# Mutating a nanobody against a UPF0033 domain-containing protein

The target is a UPF0033 domain-containing protein from Alcaligenaceae: MSDTDRGGTQTPENQSGAEGAPAADMEIDATGLACPLPILRAKKALAQLESGQVLKVLTTDRNAIRDFQAFCRQTGNALVLQKEEGGRGIHYLRRR

The starting nanobody, numbered sequentially along its chain: QLQLVESGGGLVQAGGSLRLSCTASGSAEAAGWFRQGPGKEREFVAVIGLSGGTTYYVDSVKGRFTISRDNAKNTLYLQMNSLKSEDTAVYYCAANENIDRPSFYWGKGTRVTVSS

A model of the two together, with the target as the first chain:
Amino acid sequence: MSDTDRGGTQTPENQSGAEGAPAADMEIDATGLACPLPILRAKKALAQLESGQVLKVLTTDRNAIRDFQAFCRQTGNALVLQKEEGGRGIHYLRRR
Amino acid sequence: QLQLVESGGGLVQAGGSLRLSCTASGSAEAAGWFRQGPGKEREFVAVIGLSGGTTYYVDSVKGRFTISRDNAKNTLYLQMNSLKSEDTAVYYCAANENIDRPSFYWGKGTRVTVSS
Repeated sequence: MSDTDRGGTQTPENQSGAEGAPAADMEIDATGLACPLPILRAKKALAQLESGQVLKVLTTDRNAIRDFQAFCRQTGNALVLQKEEGGRGIHYLRRR
Repeated sequence: QLQLVESGGGLVQAGGSLRLSCTASGSAEAAGWFRQGPGKEREFVAVIGLSGGTTYYVDSVKGRFTISRDNAKNTLYLQMNSLKSEDTAVYYCAANENIDRPSFYWGKGTRVTVSS
């Protein structure tokens, strides 16, 4: 989480979707984690962002697609895009 | 390290209510409930964060179950209303001391049976 802040690029590739993928303001790696840890880590990361900023979350838990849909519905954060690549789920959330 | 003890399980008729408790040996950043029904994998039910307010439920129990905690007693609760036969399961308390770590501590479970 914090180790990506030091000098990496802040311009992730946009990916296609209903709106197209926005640039992420923060990315967290929740691969290898089971429910509810990806959700809890995403919640913690969103608290560090301002309204309107985008969090990109990487997951491997097969339940994560459904979990982030429910999380965003319950909390009011927008689920901008979800996709699956190479056995990983990729979720873009916009801080409310 | 963190030890969790569930209680409150039992037999209840469909439409009834039951309240589960889980007492922890120390504090946790997040705590929650999972369940395992007959012949099924363990599934997430509900979670609550230490700072209060933030709760998240699996869709099948939202509106019927309420998770809460009493930090002074290190105790987690699950109020289960409008119980259905599909809620029959062993319910496990789980806690995570630091959500930046990958693992939960688990209780041994308490059995809930919902009869028609």

Every structure and outcome here is computed, and none is measured.

## Step 1: Tyr56Trp

Q: What is the expected effect of Tyr56Trp on binding?

A: Essentially none, so the starting design remains the parent. Both rings lie against the target's Ile39, Asp67, Ala70, Phe71 and Gln74. Tryptophan also reaches target Cys35 but gives up tyrosine's hydrogen bonding to Asp67, so gain and loss may cancel.

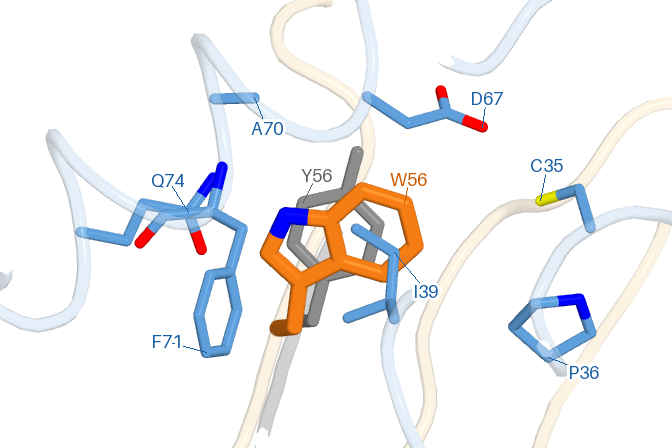
Tyr56Trp, with the old side chain gray, the new one orange, and target residues including Cys35, Ile39 and Asp67 blue. The close-ups each come from a single predicted structure, whose polar contacts are dashed; the text counts only contacts that most of the models share.

## Step 2: Val47Thr + Arg101Tyr

Q: Does Val47Thr + Arg101Tyr raise, lower or preserve binding?

A: It is predicted to preserve it, and the parent stays. Val47 rests on the target's Pro36 and Leu40, which the more polar threonine only grazes, and binder Ala30 loses Leu40. Position 101 hardly meets the target with either side chain. The contacts do not explain why the looser packing is tolerated.

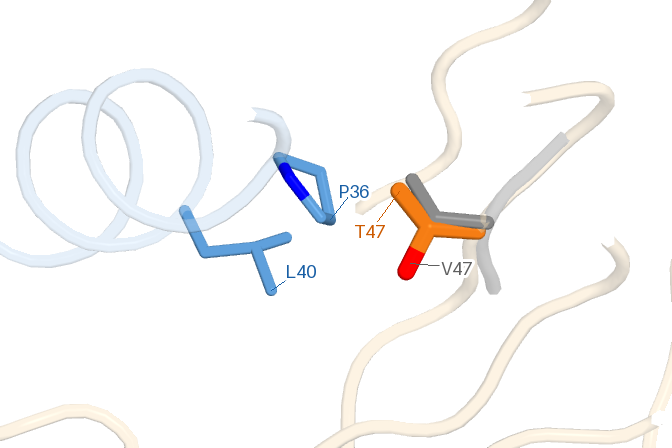
Val47Thr beside target Pro36 and Leu40.

## Step 3: Gly49Leu + Tyr56Trp

Q: Is Gly49Leu + Tyr56Trp likely to reinforce the interaction?

A: Yes, the predicted gain is large, and this becomes the parent. Gly49 has no lasting contact, whereas leucine covers Leu40 and Lys43 on a target helix. Trp56 trades hydrogen bonding to target Asp67 for packing that extends to Cys35 and Pro36. Since Tyr56Trp alone is neutral, the nonpolar surface of Leu49 probably makes the difference, by itself or together with the tryptophan.

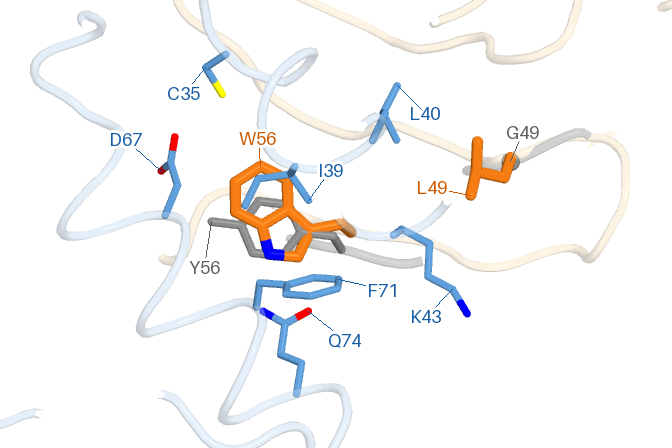
Gly49Leu + Tyr56Trp with target residues including Cys35, Ile39, Leu40 and Lys43.

## Step 4: Leu49Tyr + Pro102Tyr

Q: What should we expect from Leu49Tyr + Pro102Tyr?

A: Much weaker predicted binding, so both mutations are dropped. Tyr49 meets target Leu40 and Lys43 as leucine does, and Tyr102 leans on target Leu33, which proline only brushes. These contacts do not account for the loss, and either mutation could be responsible.

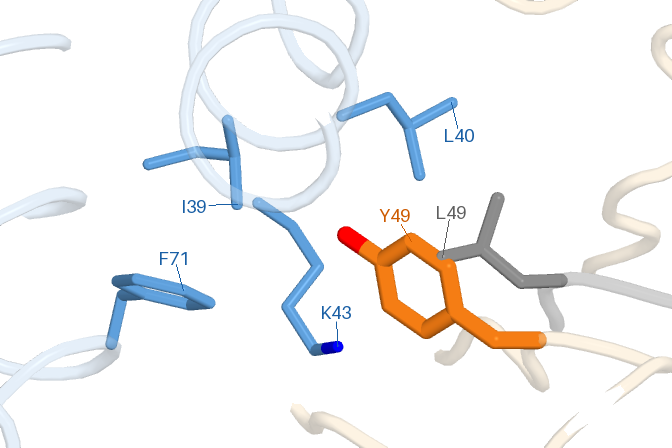
Leu49Tyr among target Ile39, Leu40, Lys43 and Phe71.

## Step 5: Asp100Glu

Q: Does Asp100Glu strengthen binding, weaken it or leave it alone?

A: It strengthens it in the prediction, giving a new parent. Asp100 forms salt bridges with the target's Arg41 and Lys44, while the longer glutamate simply lies against Arg41. Binder Glu29 now pairs with Lys44, Asp59 hydrogen-bonds to target Gln74, and Ile99 reaches target Leu37. Some other packing is lost, but the benefit may come from this wider rearrangement.

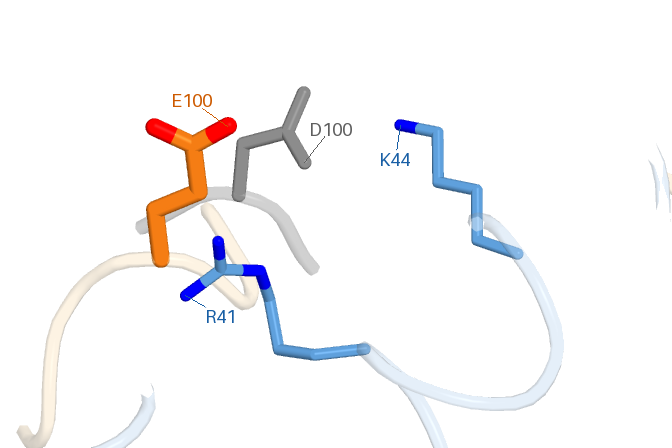
Asp100Glu near target Arg41 and Lys44.

## Step 6: Trp56Tyr + Ile99Met

Q: Is the interaction likely to be reinforced by Trp56Tyr + Ile99Met?

A: No, it is predicted to be badly undermined, and the parent stands. Tyr56 hydrogen-bonds to the backbone of target Asp67 but lets go of Cys35 and Pro36. Ile99 spans the target's Leu37, Leu40 and Arg41, of which methionine keeps only Leu40. Thinner packing at either site could explain the result.

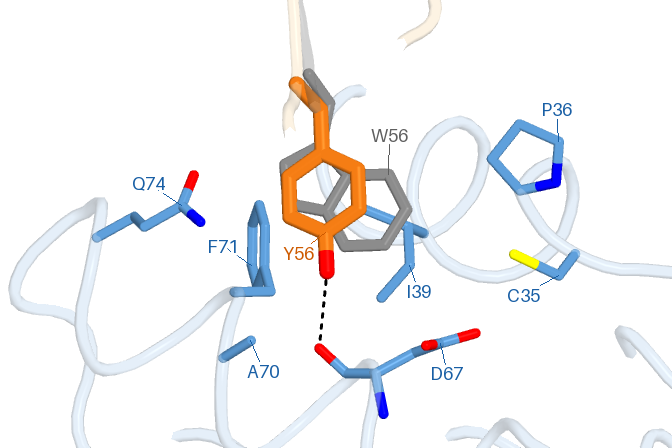
Trp56Tyr with target residues including Cys35, Pro36 and Asp67.

## Step 7: Trp56Tyr + Ile99Trp

Q: What is the expected effect of Trp56Tyr + Ile99Trp?

A: Binding is expected to diminish sharply, so the parent is kept. Tyr56 again misses target Cys35 and Pro36. Trp99 touches target Leu40 and Lys44 but leaves Leu37 and Arg41, and binder Glu29 loses its salt bridge. The large ring may fit poorly here, though its effect is not isolated.

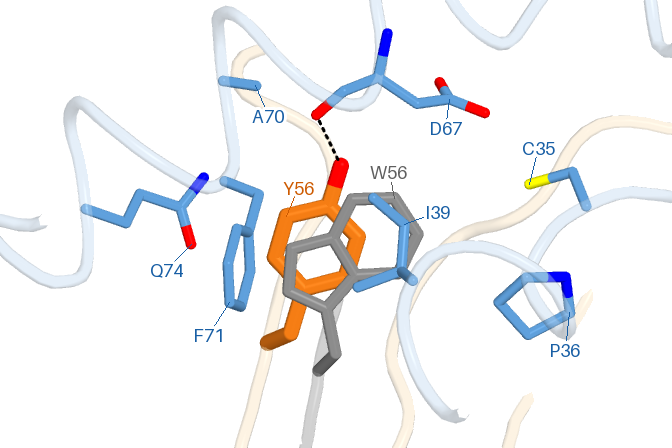
Trp56Tyr with target residues including Ile39, Ala70 and Phe71.

## Step 8: Glu29Asp + Glu100Trp

Q: Does Glu29Asp + Glu100Trp raise, lower or preserve binding?

A: It lowers modelled binding greatly and is set aside. Aspartate keeps the charge at 29 but seems too short to hold the salt bridge to target Lys44. Trp100 still lies on target Arg41 and adds a backbone hydrogen bond, yet removes an acid beside this basic helix. Both mutations may weaken charge complementarity.

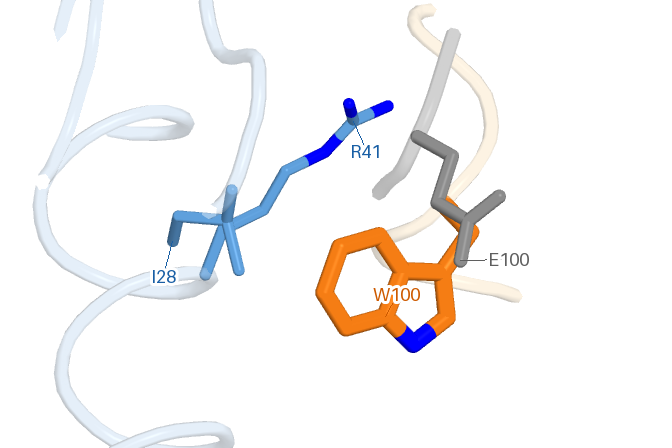
Glu100Trp with target Ile28 and Arg41.

## Step 9: Leu49Met + Thr54Ser

Q: Is Leu49Met + Thr54Ser likely to reinforce the interaction?

A: Yes, predicted binding improves, and the pair is carried forward. Met49 keeps leucine's contact with target Leu40, while the smaller Ser54 largely withdraws from target Lys43. New hydrogen bonds join the backbone of binder Thr55 to Lys43, and binder Trp56 to target Gln74. A more flexible chain at 49, less bulk at 54, or both may let these neighbours settle.

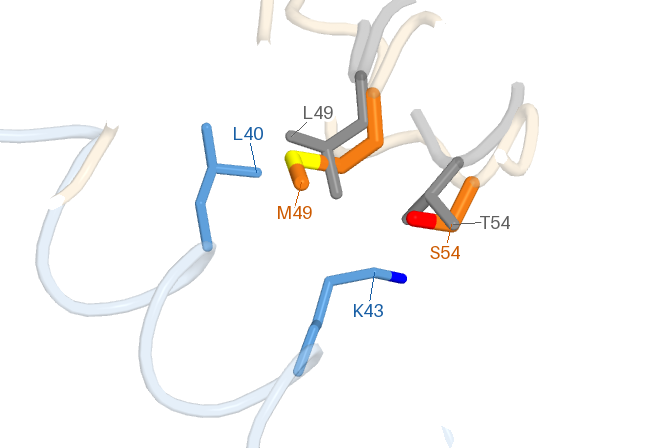
Leu49Met + Thr54Ser beside target Leu40 and Lys43.

## Step 10: Pro102Val

Q: What should Pro102Val do to binding?

A: A large loss is expected, so proline stays. Both residues contact target Leu33, but the hydrogen bonds from binder Thr55 and Trp56 disappear, while the backbone at 99 and 100 bonds to target Arg41. Proline's ring restricts the backbone, so it may hold the loop in a shape that suits the wider interface.

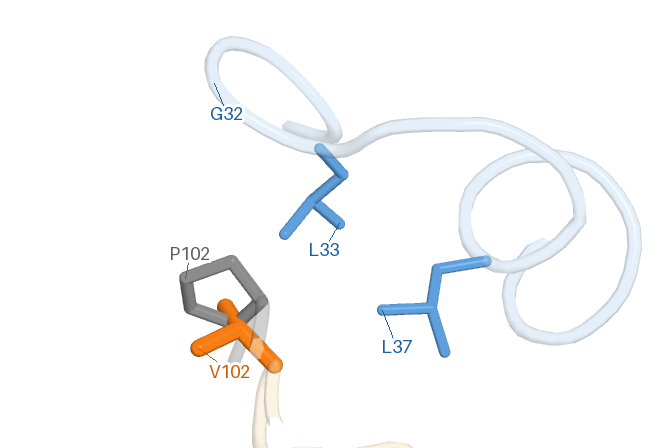
Pro102Val near target Gly32, Leu33 and Leu37.

## Step 11: Trp56Tyr + Pro102His

Q: Does binding rise, fall or hold with Trp56Tyr + Pro102His?

A: It falls steeply in the prediction, and the parent is unchanged. His102 keeps target Leu33 and hydrogen-bonds to the backbone of Gly32, while Tyr56 bonds to that of target Asp67. These additions apparently cannot replace proline's rigidity, tryptophan's reach to target Cys35 and Pro36, or both.

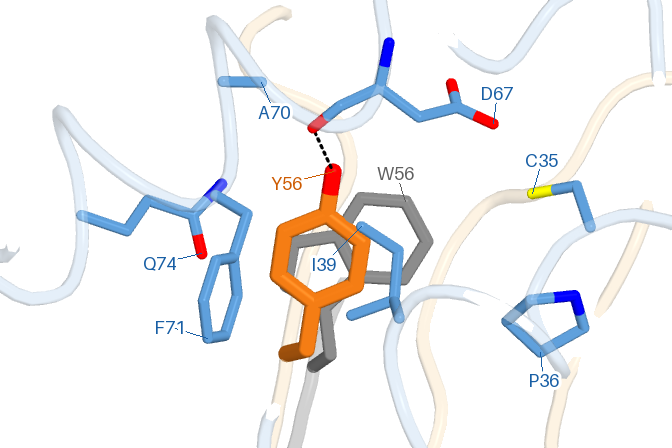
Trp56Tyr with target residues including Cys35, Pro36, Asp67 and Gln74.

## Step 12: Trp56Asn

Q: Is the interaction likely to be reinforced by Trp56Asn?

A: No, computed binding is far weaker, and tryptophan stays. Asparagine finds a hydrogen bond to target Lys43 but abandons Cys35, Pro36, Ile39, Asp67 and Gln74. A small polar side chain probably leaves too much of this patch uncovered.

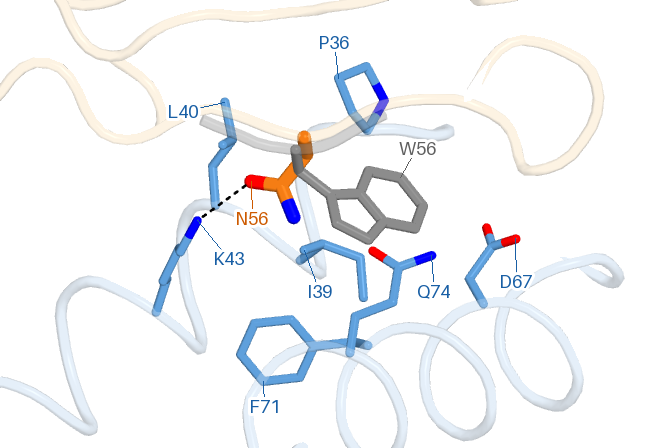
Trp56Asn with target residues including Pro36, Ile39 and Lys43.

## Step 13: Pro102Ile

Q: What is the expected effect of Pro102Ile?

A: Binding is expected to diminish greatly, and the parent remains. Like valine, isoleucine preserves the contact with target Leu33, while binder Trp56 loses its hydrogen bond and Glu100 its packing against target Arg41. This again suggests that backbone shape matters at 102 beyond nonpolar contact alone.

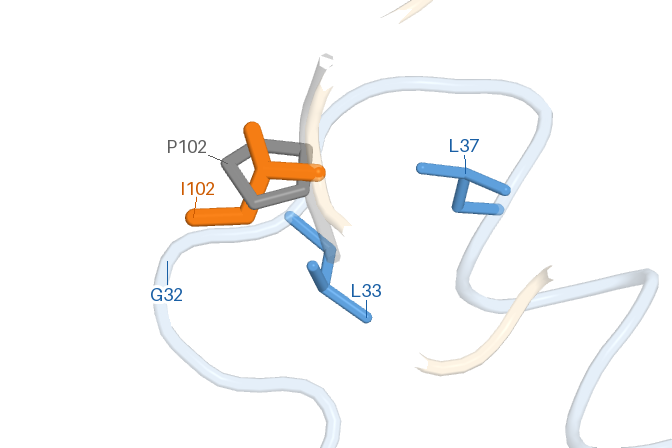
Pro102Ile near target Gly32, Leu33 and Leu37.

## Step 14: Val47Ile + Ile99Trp

Q: Does Val47Ile + Ile99Trp raise, lower or preserve binding?

A: It lowers predicted binding by a wide margin and is not kept. Ile47 retains target Leu40 but loses Pro36. Trp99 moves off target Leu37 and Leu40 to lie on Arg41 and Lys44, and binder Glu29 again loses its salt bridge. Extra bulk at either position may disturb the fit.

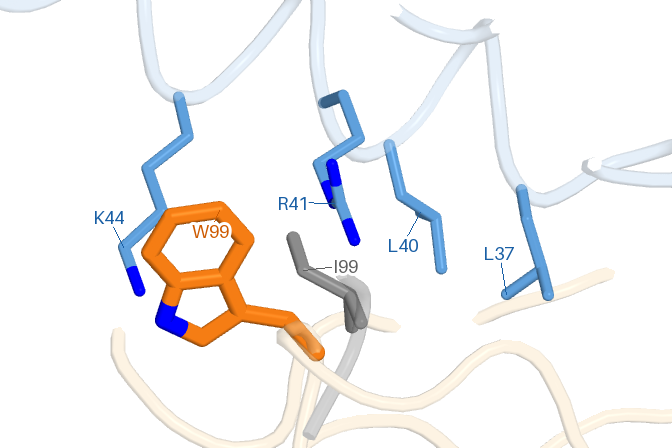
Ile99Trp with target Leu37, Leu40, Arg41 and Lys44.

## Step 15: Trp56Tyr

Q: Is Trp56Tyr on its own likely to reinforce the interaction?

A: No, it is predicted to undermine it, so the parent stays. Tyrosine gains target Ala70, Phe71 and a bond to the Asp67 backbone, but loses Cys35, Pro36 and the hydrogen bond to Gln74. The two rings tie in step 1, so tryptophan's advantage seems to depend on the mutations made since.

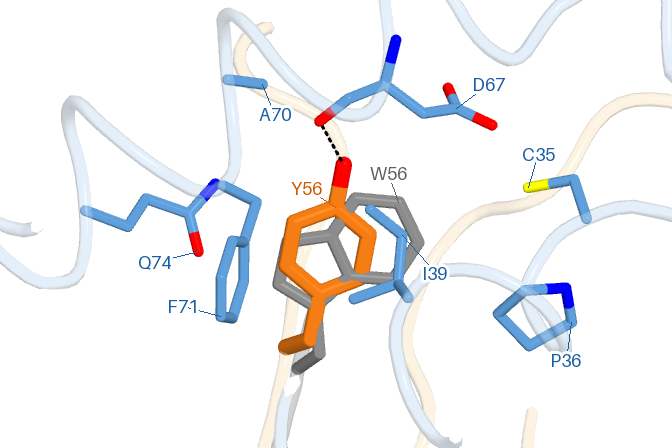
Trp56Tyr with target residues including Cys35, Pro36, Phe71 and Gln74.

## Step 16: Ser54Asp + Glu100Asp

Q: What should we expect from Ser54Asp + Glu100Asp?

A: Weaker predicted binding, and neither mutation is adopted. Asp54 forms a salt bridge with target Lys43, which serine scarcely reaches, and Asp100 adds one to the existing contact with target Arg41. The contacts alone do not explain the loss, though stripping water from charged groups can cost more than pairing them returns.

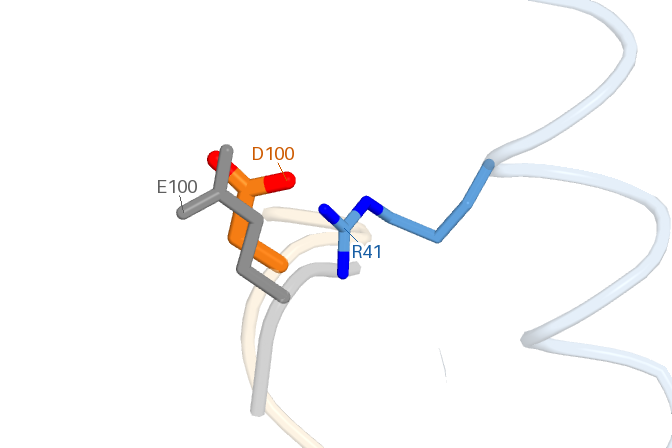
Glu100Asp beside target Arg41.

## Step 17: Val47Leu + Ile99Met

Q: Does binding rise, fall or hold with Val47Leu + Ile99Met?

A: It is predicted to fall far, and the parent is retained. In the parent, Val47 and Ile99 together cover target Pro36, Leu37, Leu40 and Arg41. The mutant cannot be placed reliably on the target, so its contacts offer no explanation.

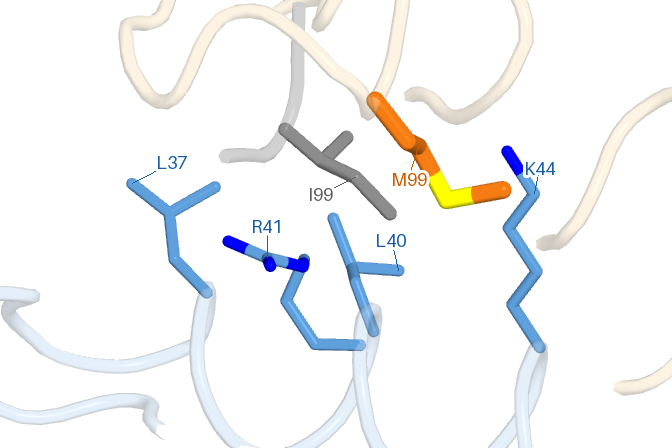
Ile99Met with target Leu37, Leu40, Arg41 and Lys44.

## Gly49Met + Thr54Ser + Tyr56Trp + Asp100Glu

The best design comes from step 9 and is predicted to bind far better than the start: QLQLVESGGGLVQAGGSLRLSCTASGSAEAAGWFRQGPGKEREFVAVIMLSGGSTWYVDSVKGRFTISRDNAKNTLYLQMNSLKSEDTAVYYCAANENIERPSFYWGKGTRVTVSS

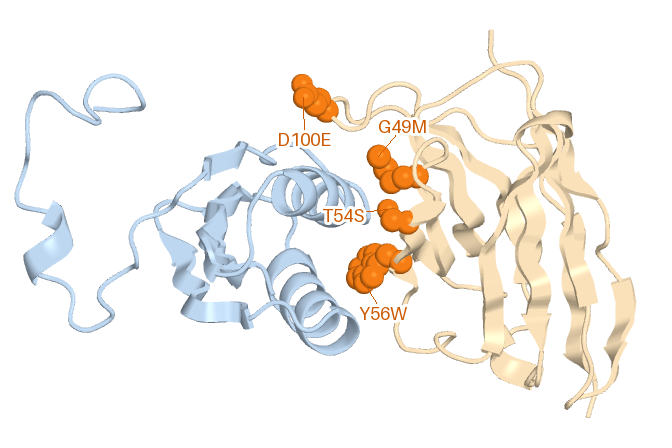
The whole final complex, with the target pale blue, the binder pale orange and side chains that differ from the start as orange spheres.

## What this target wants from a binder

The predictions favor nonpolar cover for the target's Cys35, Pro36, Leu37, Ile39 and Leu40. In the confidently modelled final complex, this comes largely from binder Phe34, Phe44, Val47, Met49, Trp56, Ile99 and Phe104. They favor leucine or methionine at 49, tryptophan at 56 in that setting, and proline at 102 against target Leu33.

Around this core, the favored design pairs binder Glu29 with target Lys44 and binder Asp59 with target Arg73 and Gln74. It has a small serine at 54, and glutamate rather than aspartate at 100, against target Arg41.

The predictions argue against a small polar residue at 56 and against replacing Pro102. More tentatively, because these mutations appear only in pairs, they disfavor enlarging Val47, shortening Glu29, placing aromatics at 49 or 100, and exchanging Ile99 for methionine or tryptophan. An added hydrogen bond or salt bridge is not, by itself, a reason to expect tighter binding.